The target is a carboxymuconolactone decarboxylase family protein from an unclassified Bordetella.

Target sequence: MNRGNSQPVLEAMRSEFPFLADATEAYALGDVWGRTVLDDRTRQIAAVAAFAAMGETGMMSVHAGYALNIGVPAEELKEAIYLVTVTSGFPPAIAASQALSKVIAQHAVTPGGKQK

Starting binder: STYLERAQDEDEAEALIDDLVERSLALAGEDSDGARREYREEFRRAFPLLREYARRVPDKAEGDRYVRQLVRQVRSGQLSPEQFRAVAERRLAQ

Computed backbone of the complex, before any changes:
């Protein structure tokens, strides 16, 4: 991968777990994320909520970044975190909120999702 | 108009590719002429494959929606230009 710092986990996985890296690209990104019933904004928000509920704050943060890059307002991502209090309780919601706060701050310094 | 129609119009296809190249450079923190050329080449290779895929599928509206969804993944940073081409290759091979 020569796409800069957004790919270091994928590059490590590709070397040691090539089947998993290929499946991520082909199945997850090519097939599941290629489904058309949900628009991209809705799917990214849903992914943020799902990873937050799992306590997977690393993956939650990655998808929050993608969402911000395509113009999802930070307030909508916060709403996803609020739902986690209902589905999973406050500890994972608090962890997700702390991780989301860092993503929002980083996006403000390096804006990639300029509106047209 | 659809992404596939825009990608078949030479001026619209190049404009879309230029937009995706600059977006991908920004997302990667890259600005070199070499990276720009490499990214452009990836998109120029990928779109003919996606046009052929869309030509083969029975539901043309679904084909167009699939291509639009892949493009949105590029705009979000979820697909790099190389991954976009690789996904296009695998989709056509099915």
């Amino acid at each position: 991968m020569n796409r800069g710092n957004s790919q270091p986990v994928l590059e490590a996985m590709r070397s040691e777990f090539p089947f998993l890296a290929d499946a991520t690209e082909a199945y997850a990104l090519g097939d599941v994320w290629g489904r058309t019933v949900l628009d991209d904004r809705t799917r990214q928000i849903a992914a943020v909520a799902a990873f937050a509920a799992m306590g997977e704050t690393g993956m939650m943060s990655v998808h929050a970044g993608y969402a911000l890059n395509i113009g999802v307002p930070a307030e909508e991502l916060k709403e996803a975190i609020y739902l986690v209090t209902v589905t999973s309780g406050f500890p994972p919601a608090i962890a997700a909120s702390q991780a989301l706060s860092k993503v929002i701050a980083q996006h403000a310094v390096t804006p990639g999702g300029k509106q047209k | 108009s659809t992404y596939l129609e825009r990608a078949q119009d030479e001026d619209e296809a190049e404009a879309l590719i230029d937009d995706l190249v600059e977006r991908s450079l920004a997302l990667a923190g890259e600005d070199s002429d070499g990276a720009r050329r490499e990214y452009r080449e990836e998109f120029r290779r990928a779109f003919p494959l996606l046009r052929e895929y869309a030509r083969r599928v029975p539901d043309k509206a679904e084909g167009d929606r699939y291509v639009r969804q892949l493009v949105r993944q590029v705009r979000s940073g979820q697909l790099s230009p190389e991954q976009f081409r690789a996904v296009a290759e695998r989709r056509l091979a099915q």

All structures and binding outcomes here are computed predictions, not assay measurements.

Q: Does replacing Q73E and E82D in the binder do anything to binding?

A: Yes, predicted binding weakens greatly, and no reliable complex emerges. Binder Q73, in helix 4, hydrogen-bonds to the backbone of target L29, while E82 has no lasting contact. Glutamate lacks the amide hydrogens to donate such a bond, a possible cause that this paired step cannot isolate.

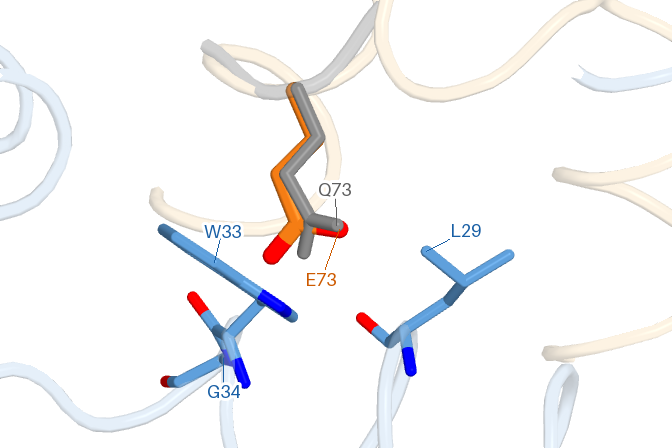
Binder Q73E near target L29, W33 and G34, with the old side chain gray, the new one orange and target residues blue. Each close-up shows one of several predicted models, with close polar atoms joined by dashes; the text goes by what most predictions agree on, which may be fewer bonds.

Q: I only have budget for improvements. Does L27V with Y66H qualify?

A: It doesn't; predicted binding falls sharply, leaving the placement uncertain. Binder L27, in helix 2, rests against target N69. Binder Y66, in helix 4, touches target G34 and hydrogen-bonds to the G30 backbone. Both replacements are smaller and may fall short of these partners.

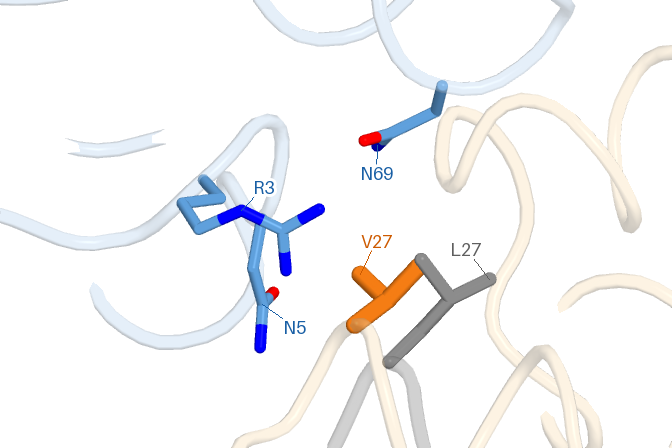
Binder L27V near target R3, N5 and N69.

Q: Which way does binding move with Q78W, S80E and R91H?

A: Steeply downward in the prediction, with no dependable docking. Binder Q78, in a loop, nestles against target L29, W33 and Y66 and hydrogen-bonds to Q44. Binder R91, in helix 5, forms a salt bridge with target D31; binder S80 has no regular partner. Tryptophan may crowd the pocket, and mostly neutral histidine is a poor substitute in a salt bridge.

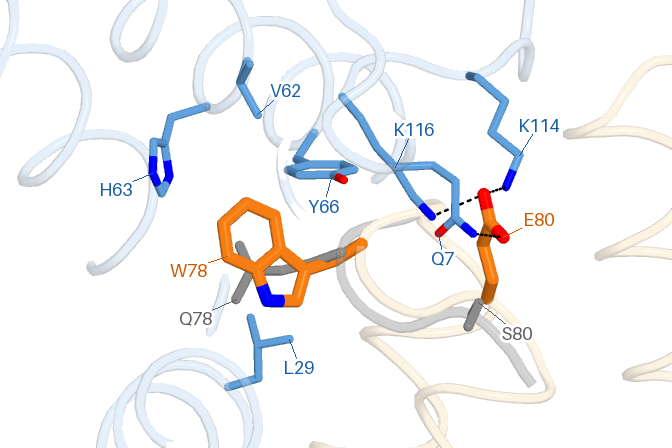
Binder Q78W and S80E near target Q7, L29, H63 and Y66.

Q: May I ask whether Q69R is bad news for binding?

A: It is predicted to be neither good nor bad, so the starting design remains the incumbent, the best so far. Binder Q69, in helix 4, hydrogen-bonds to the backbone of target W33. Arginine adds bonds to the target's R35 and L38 backbones but approaches its positive R43, and repulsion may cancel the gain.

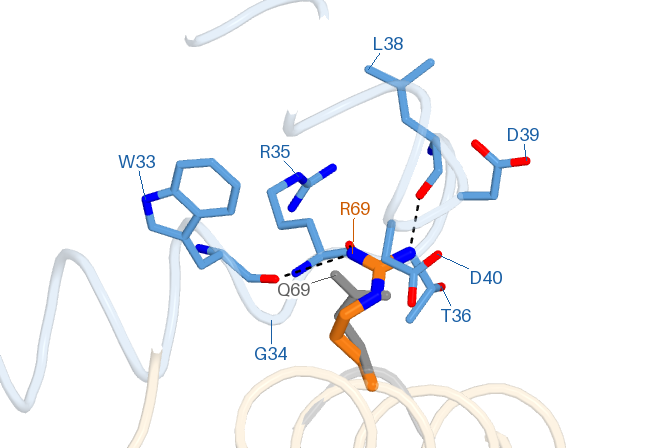
Binder Q69R near target W33, R35, L38 and D40.

Q: Is it true that Y39F, Q69N and R72N leave binding unaffected?

A: No, predicted binding rises, and all three enter the incumbent. Binder N69 trades the target's W33 backbone for those of R35 and L38, perhaps benefiting from having no charge near R43. Binder N72 still lies against target D40, and binder F39, in helix 3, gains contact with target R3. Elsewhere, bonds form to target S6 and Q7, while bonds to G112, G30 and D22 disappear. No single replacement can be credited.

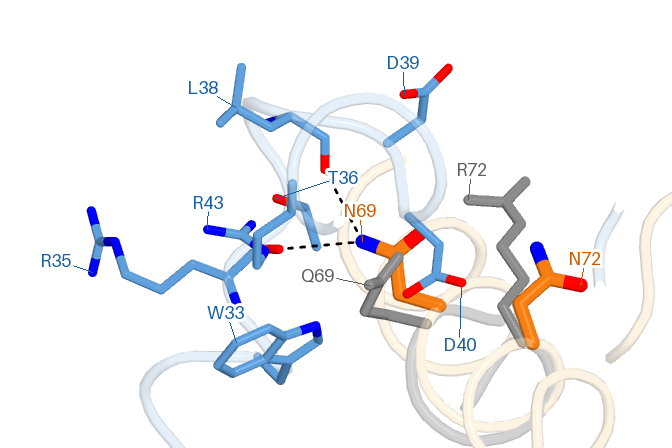
Binder Q69N and R72N near target R35, L38, D40 and R43.

Q: Would you kindly tell me whether L27V, E62L and R91K bind more tightly or more loosely than the incumbent?

A: Far more loosely, by prediction, and without a trustworthy placement. Binder E62, in helix 4, hydrogen-bonds to target T36, which leucine's side chain cannot do. Lysine keeps binder R91's charge but may miss its dual hold on target D31 and the G30 backbone. Binder L27 only grazes the target beforehand.

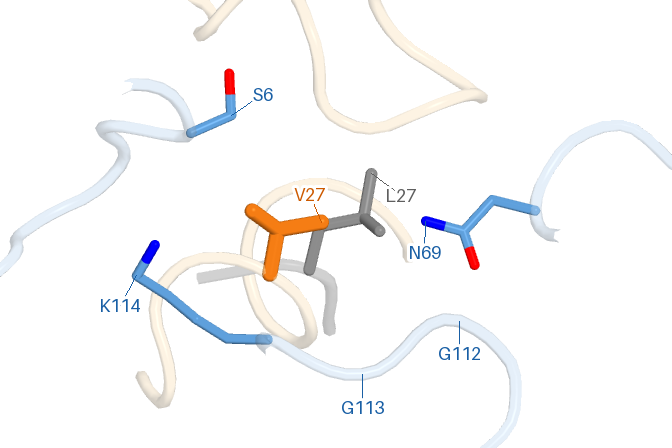
Binder L27V near target S6, N69 and G112.

Q: Do R23L, Q78V and R91H do anything to binding?

A: Yes, they greatly weaken predicted binding, and no convincing complex forms. Binder R23, in helix 2, hydrogen-bonds to the backbone of target N69, and binder Q78 to target Q44. Neither greasy replacement can supply those bonds, and H91 puts the salt bridge to target D31 at risk. Any of these could matter.

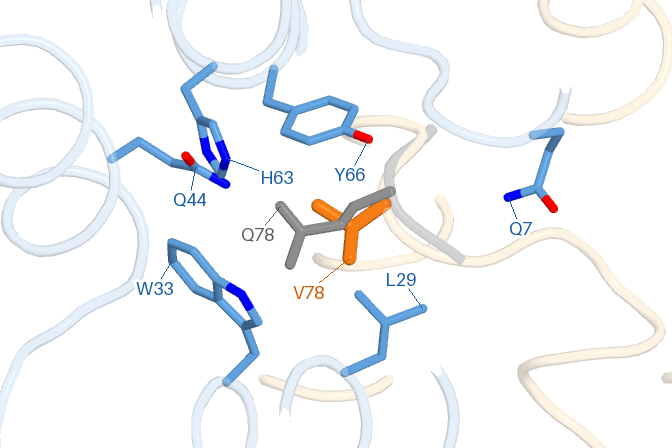
Binder Q78V near target L29, W33, Q44 and Y66.

Q: If I can only afford improvements, does Y66F qualify?

A: It doesn't; predicted binding is flat, and the incumbent stands. Either ring at binder position 66 lies against target G34, suggesting that the hydroxyl is dispensable here. New contacts from binder N72 to target D40 and binder S80 to target N2 bring no net benefit.

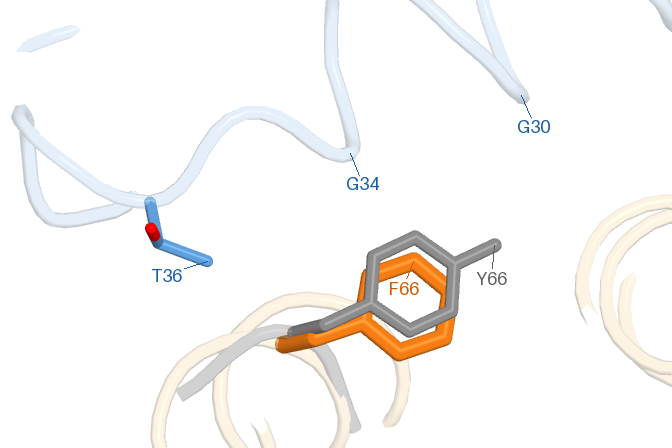
Binder Y66F near target G30, G34 and T36.

Q: In which direction do V87I and E89Q shift binding?

A: Upward: predicted binding improves, and both join the incumbent. In helix 5, binder V87 touches target G30, whereas isoleucine, one carbon larger, also reaches L29. Better hydrophobic packing is a plausible reason. Binder position 89 has no persistent contact either way, though removing its charge could contribute.

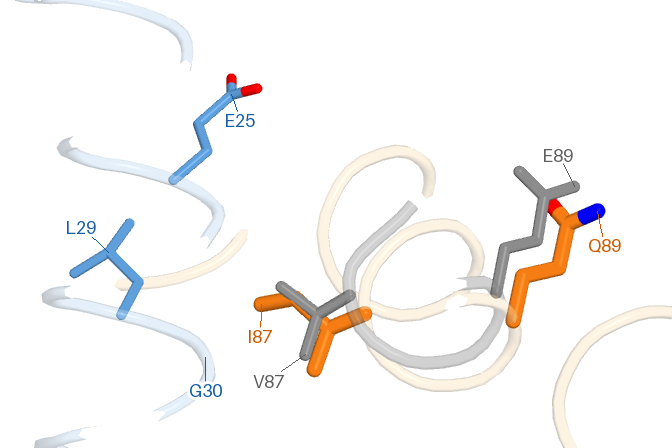
Binder V87I and E89Q near target E25, L29 and G30.

Q: If you don't mind, are L27I and Q78Y bad news?

A: Yes, predicted binding drops heavily, and the binder cannot be placed with confidence. Binder L27 now leans on target G112, a contact that isoleucine's different branching might disturb. Tyrosine may be too large and rigid to reproduce binder Q78's bond to target Q44.

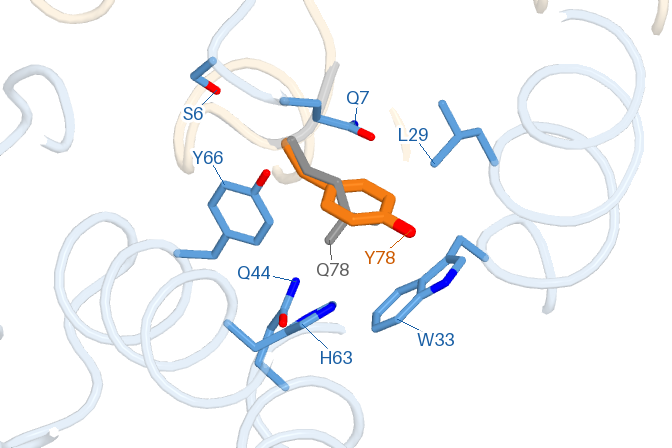
Binder Q78Y near target L29, W33, Q44 and Y66.

Q: Is it true that R75N leaves binding unaffected?

A: Yes, predicted binding is essentially unchanged, and the incumbent keeps R75. Both side chains at this helix 4 position merely brush target N69 and I70, so length and charge seem to matter little. Binder R65 gains a bond to the backbone of target T36, to no evident advantage.

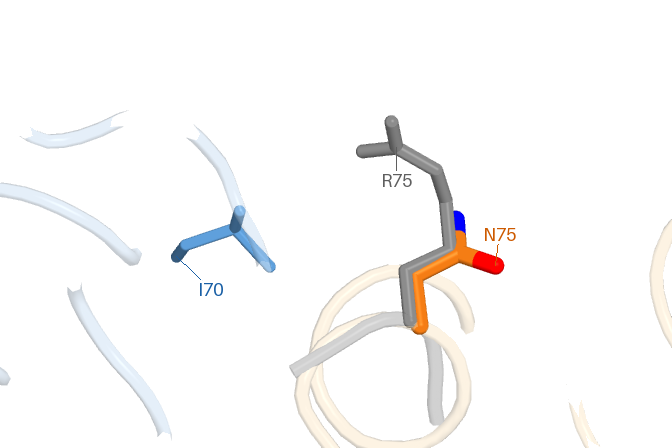
Binder R75N near target I70.

Q: Could you tell me whether L27V, E62D and Y66N make binding tighter or looser?

A: Much looser, the prediction says. Binder V27 loses target G112 and just skims S6. Binder D62 keeps the bond to target T36, while binder N66 exchanges ring packing on target G34 for a bond to its backbone. Binder Q83 and R90 also lose their links to target Q7 and D31, respectively. The new bond apparently cannot offset these losses.

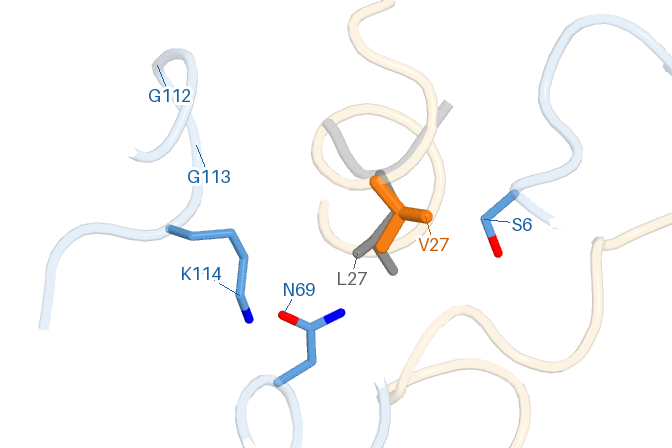
Binder L27V near target S6, N69 and G112.

Q: Do L27Q, Q73V and R75M affect binding at all?

A: Yes, predicted binding weakens substantially. Binder V73 still touches target W33 but loses the bond to the L29 backbone, a bond glutamate would not readily donate either. Binder Q27 leaves target G112 for faint contacts with G4, N5 and S6, and binder M75 stays peripheral. Binder Q78 gains a bond to target W33, but the losses at 73 and 27 may outweigh it.

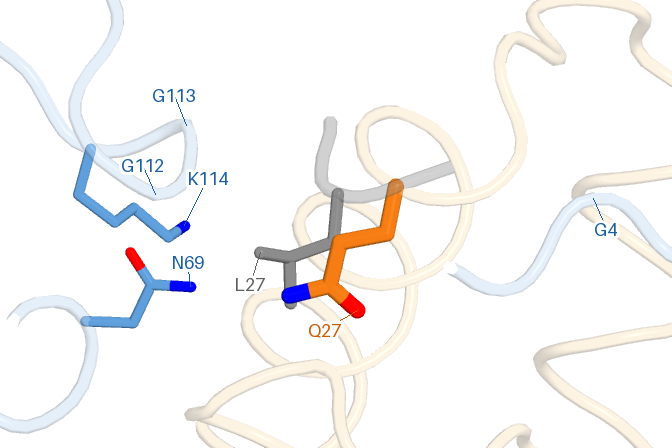
Binder L27Q near target G4, N69 and G112.

Q: My budget covers only improvements. Does L27Y with G77F qualify?

A: It doesn't; predicted binding plunges, with no credible docking. Binder G77, in the loop beside Q78, bonds through its backbone to target S6. Phenylalanine may restrict a turn that glycine allows, while tyrosine may crowd binder L27's spot against target G112.

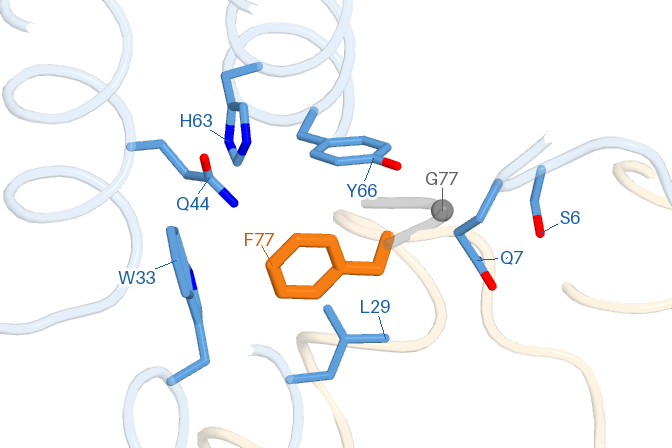
Binder G77F near target S6, Q7 and L29.

Q: What direction does binding take with A7V?

A: Upward: predicted binding improves, and V7 joins the incumbent. Neither alanine nor valine at this site in binder helix 1 has a sustained target contact, so the contacts do not explain the gain.

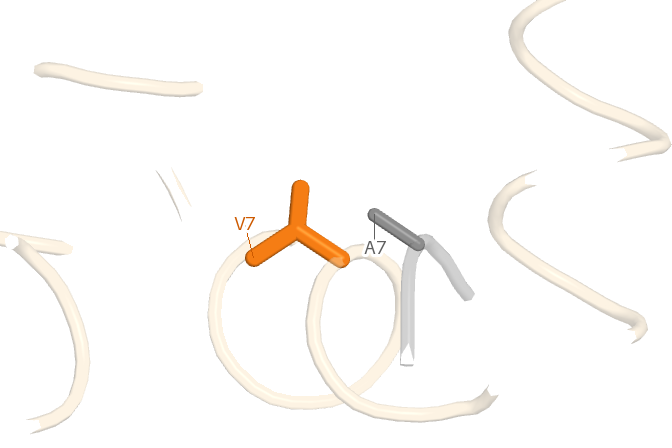
Binder A7V, with no target residue close enough to draw.

Q: May I ask whether D19H, L27M and N69S are bad news?

A: Yes, predicted binding is far weaker, and the binder shifts position. Binder N69 now bonds to the backbones of target L38 and D40; the shorter serine bonds instead to the W33 backbone and D40's side chain. Binder M27 touches target N69 and bonds through its backbone to N5, while binder H19 loses a faint contact with target K116. Binder R90 loses its bonds to target A26 and D31, so the shift may be costly.

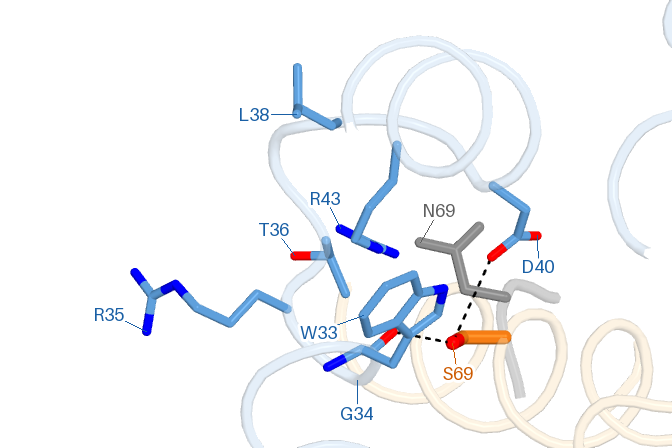
Binder N69S near target W33, L38 and D40.

Q: Is it true that Q78F leaves binding unaffected?

A: No, predicted binding drops greatly. Binder F78 retains the packing against target L29, W33 and Y66 and the backbone bond to Q7, but loses the hydrogen bond to Q44. New contacts elsewhere, including a salt bridge from binder E38 to target R3, do not compensate. This lone replacement suggests that the pocket needs glutamine's polar tip, consistent with the steps containing tryptophan, valine and tyrosine here.

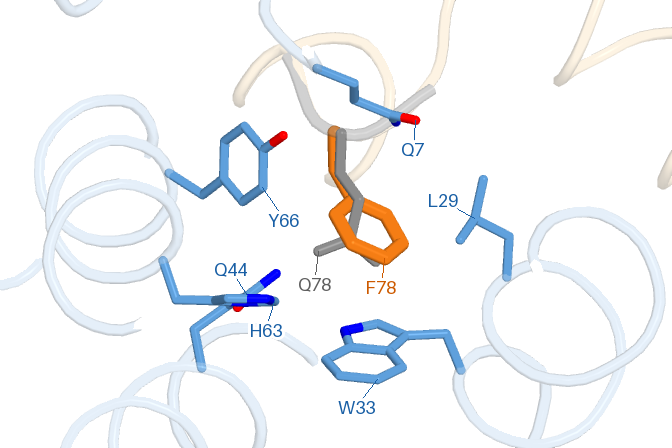
Binder Q78F near target L29, W33, Q44 and Y66.

The best design carries A7V, Y39F, Q69N, R72N, V87I and E89Q. It is predicted to bind far better than the start, with a confidently modelled interface.

Final binder: STYLERVQDEDEAEALIDDLVERSLALAGEDSDGARREFREEFRRAFPLLREYARRVPDKAEGDRYVRNLVNQVRSGQLSPEQFRAIAQRRLAQ

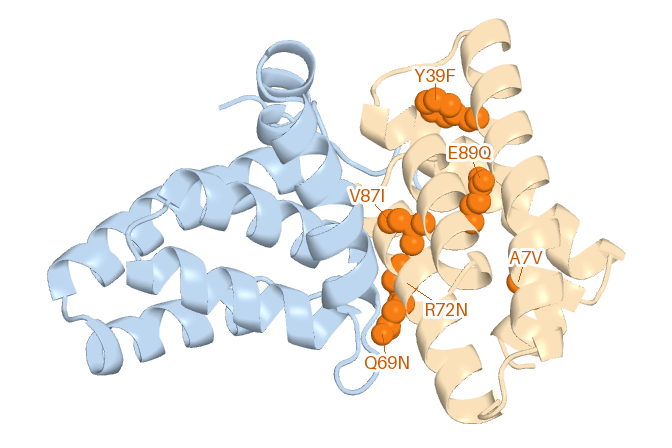
The final complex, with the target pale blue, the binder pale orange and side chains differing from the start as orange spheres.

The predictions favor a binder that covers target L29, G30 and W33 while satisfying nearby polar groups. The clearest preference is glutamine at binder position 78, reaching target Q44. Around it, they favor keeping binder G77 in the loop, Q73 against target W33, I87 against target L29 and G30, and an aromatic ring at binder 66 over target G34. The polar links include binder N69 to the target's L38 and D40 backbones, binder E62 to target T36, binder R23 to the backbone of target N69, and binder R90 to target D31.

They argue against aromatic or purely hydrophobic side chains at binder 78, and show no gain from positive charge at binder 69, near target R43. Replacing binder L27, Q73 or R91 always accompanies large predicted losses, but only in combined steps, so keeping them is a precaution rather than an established requirement.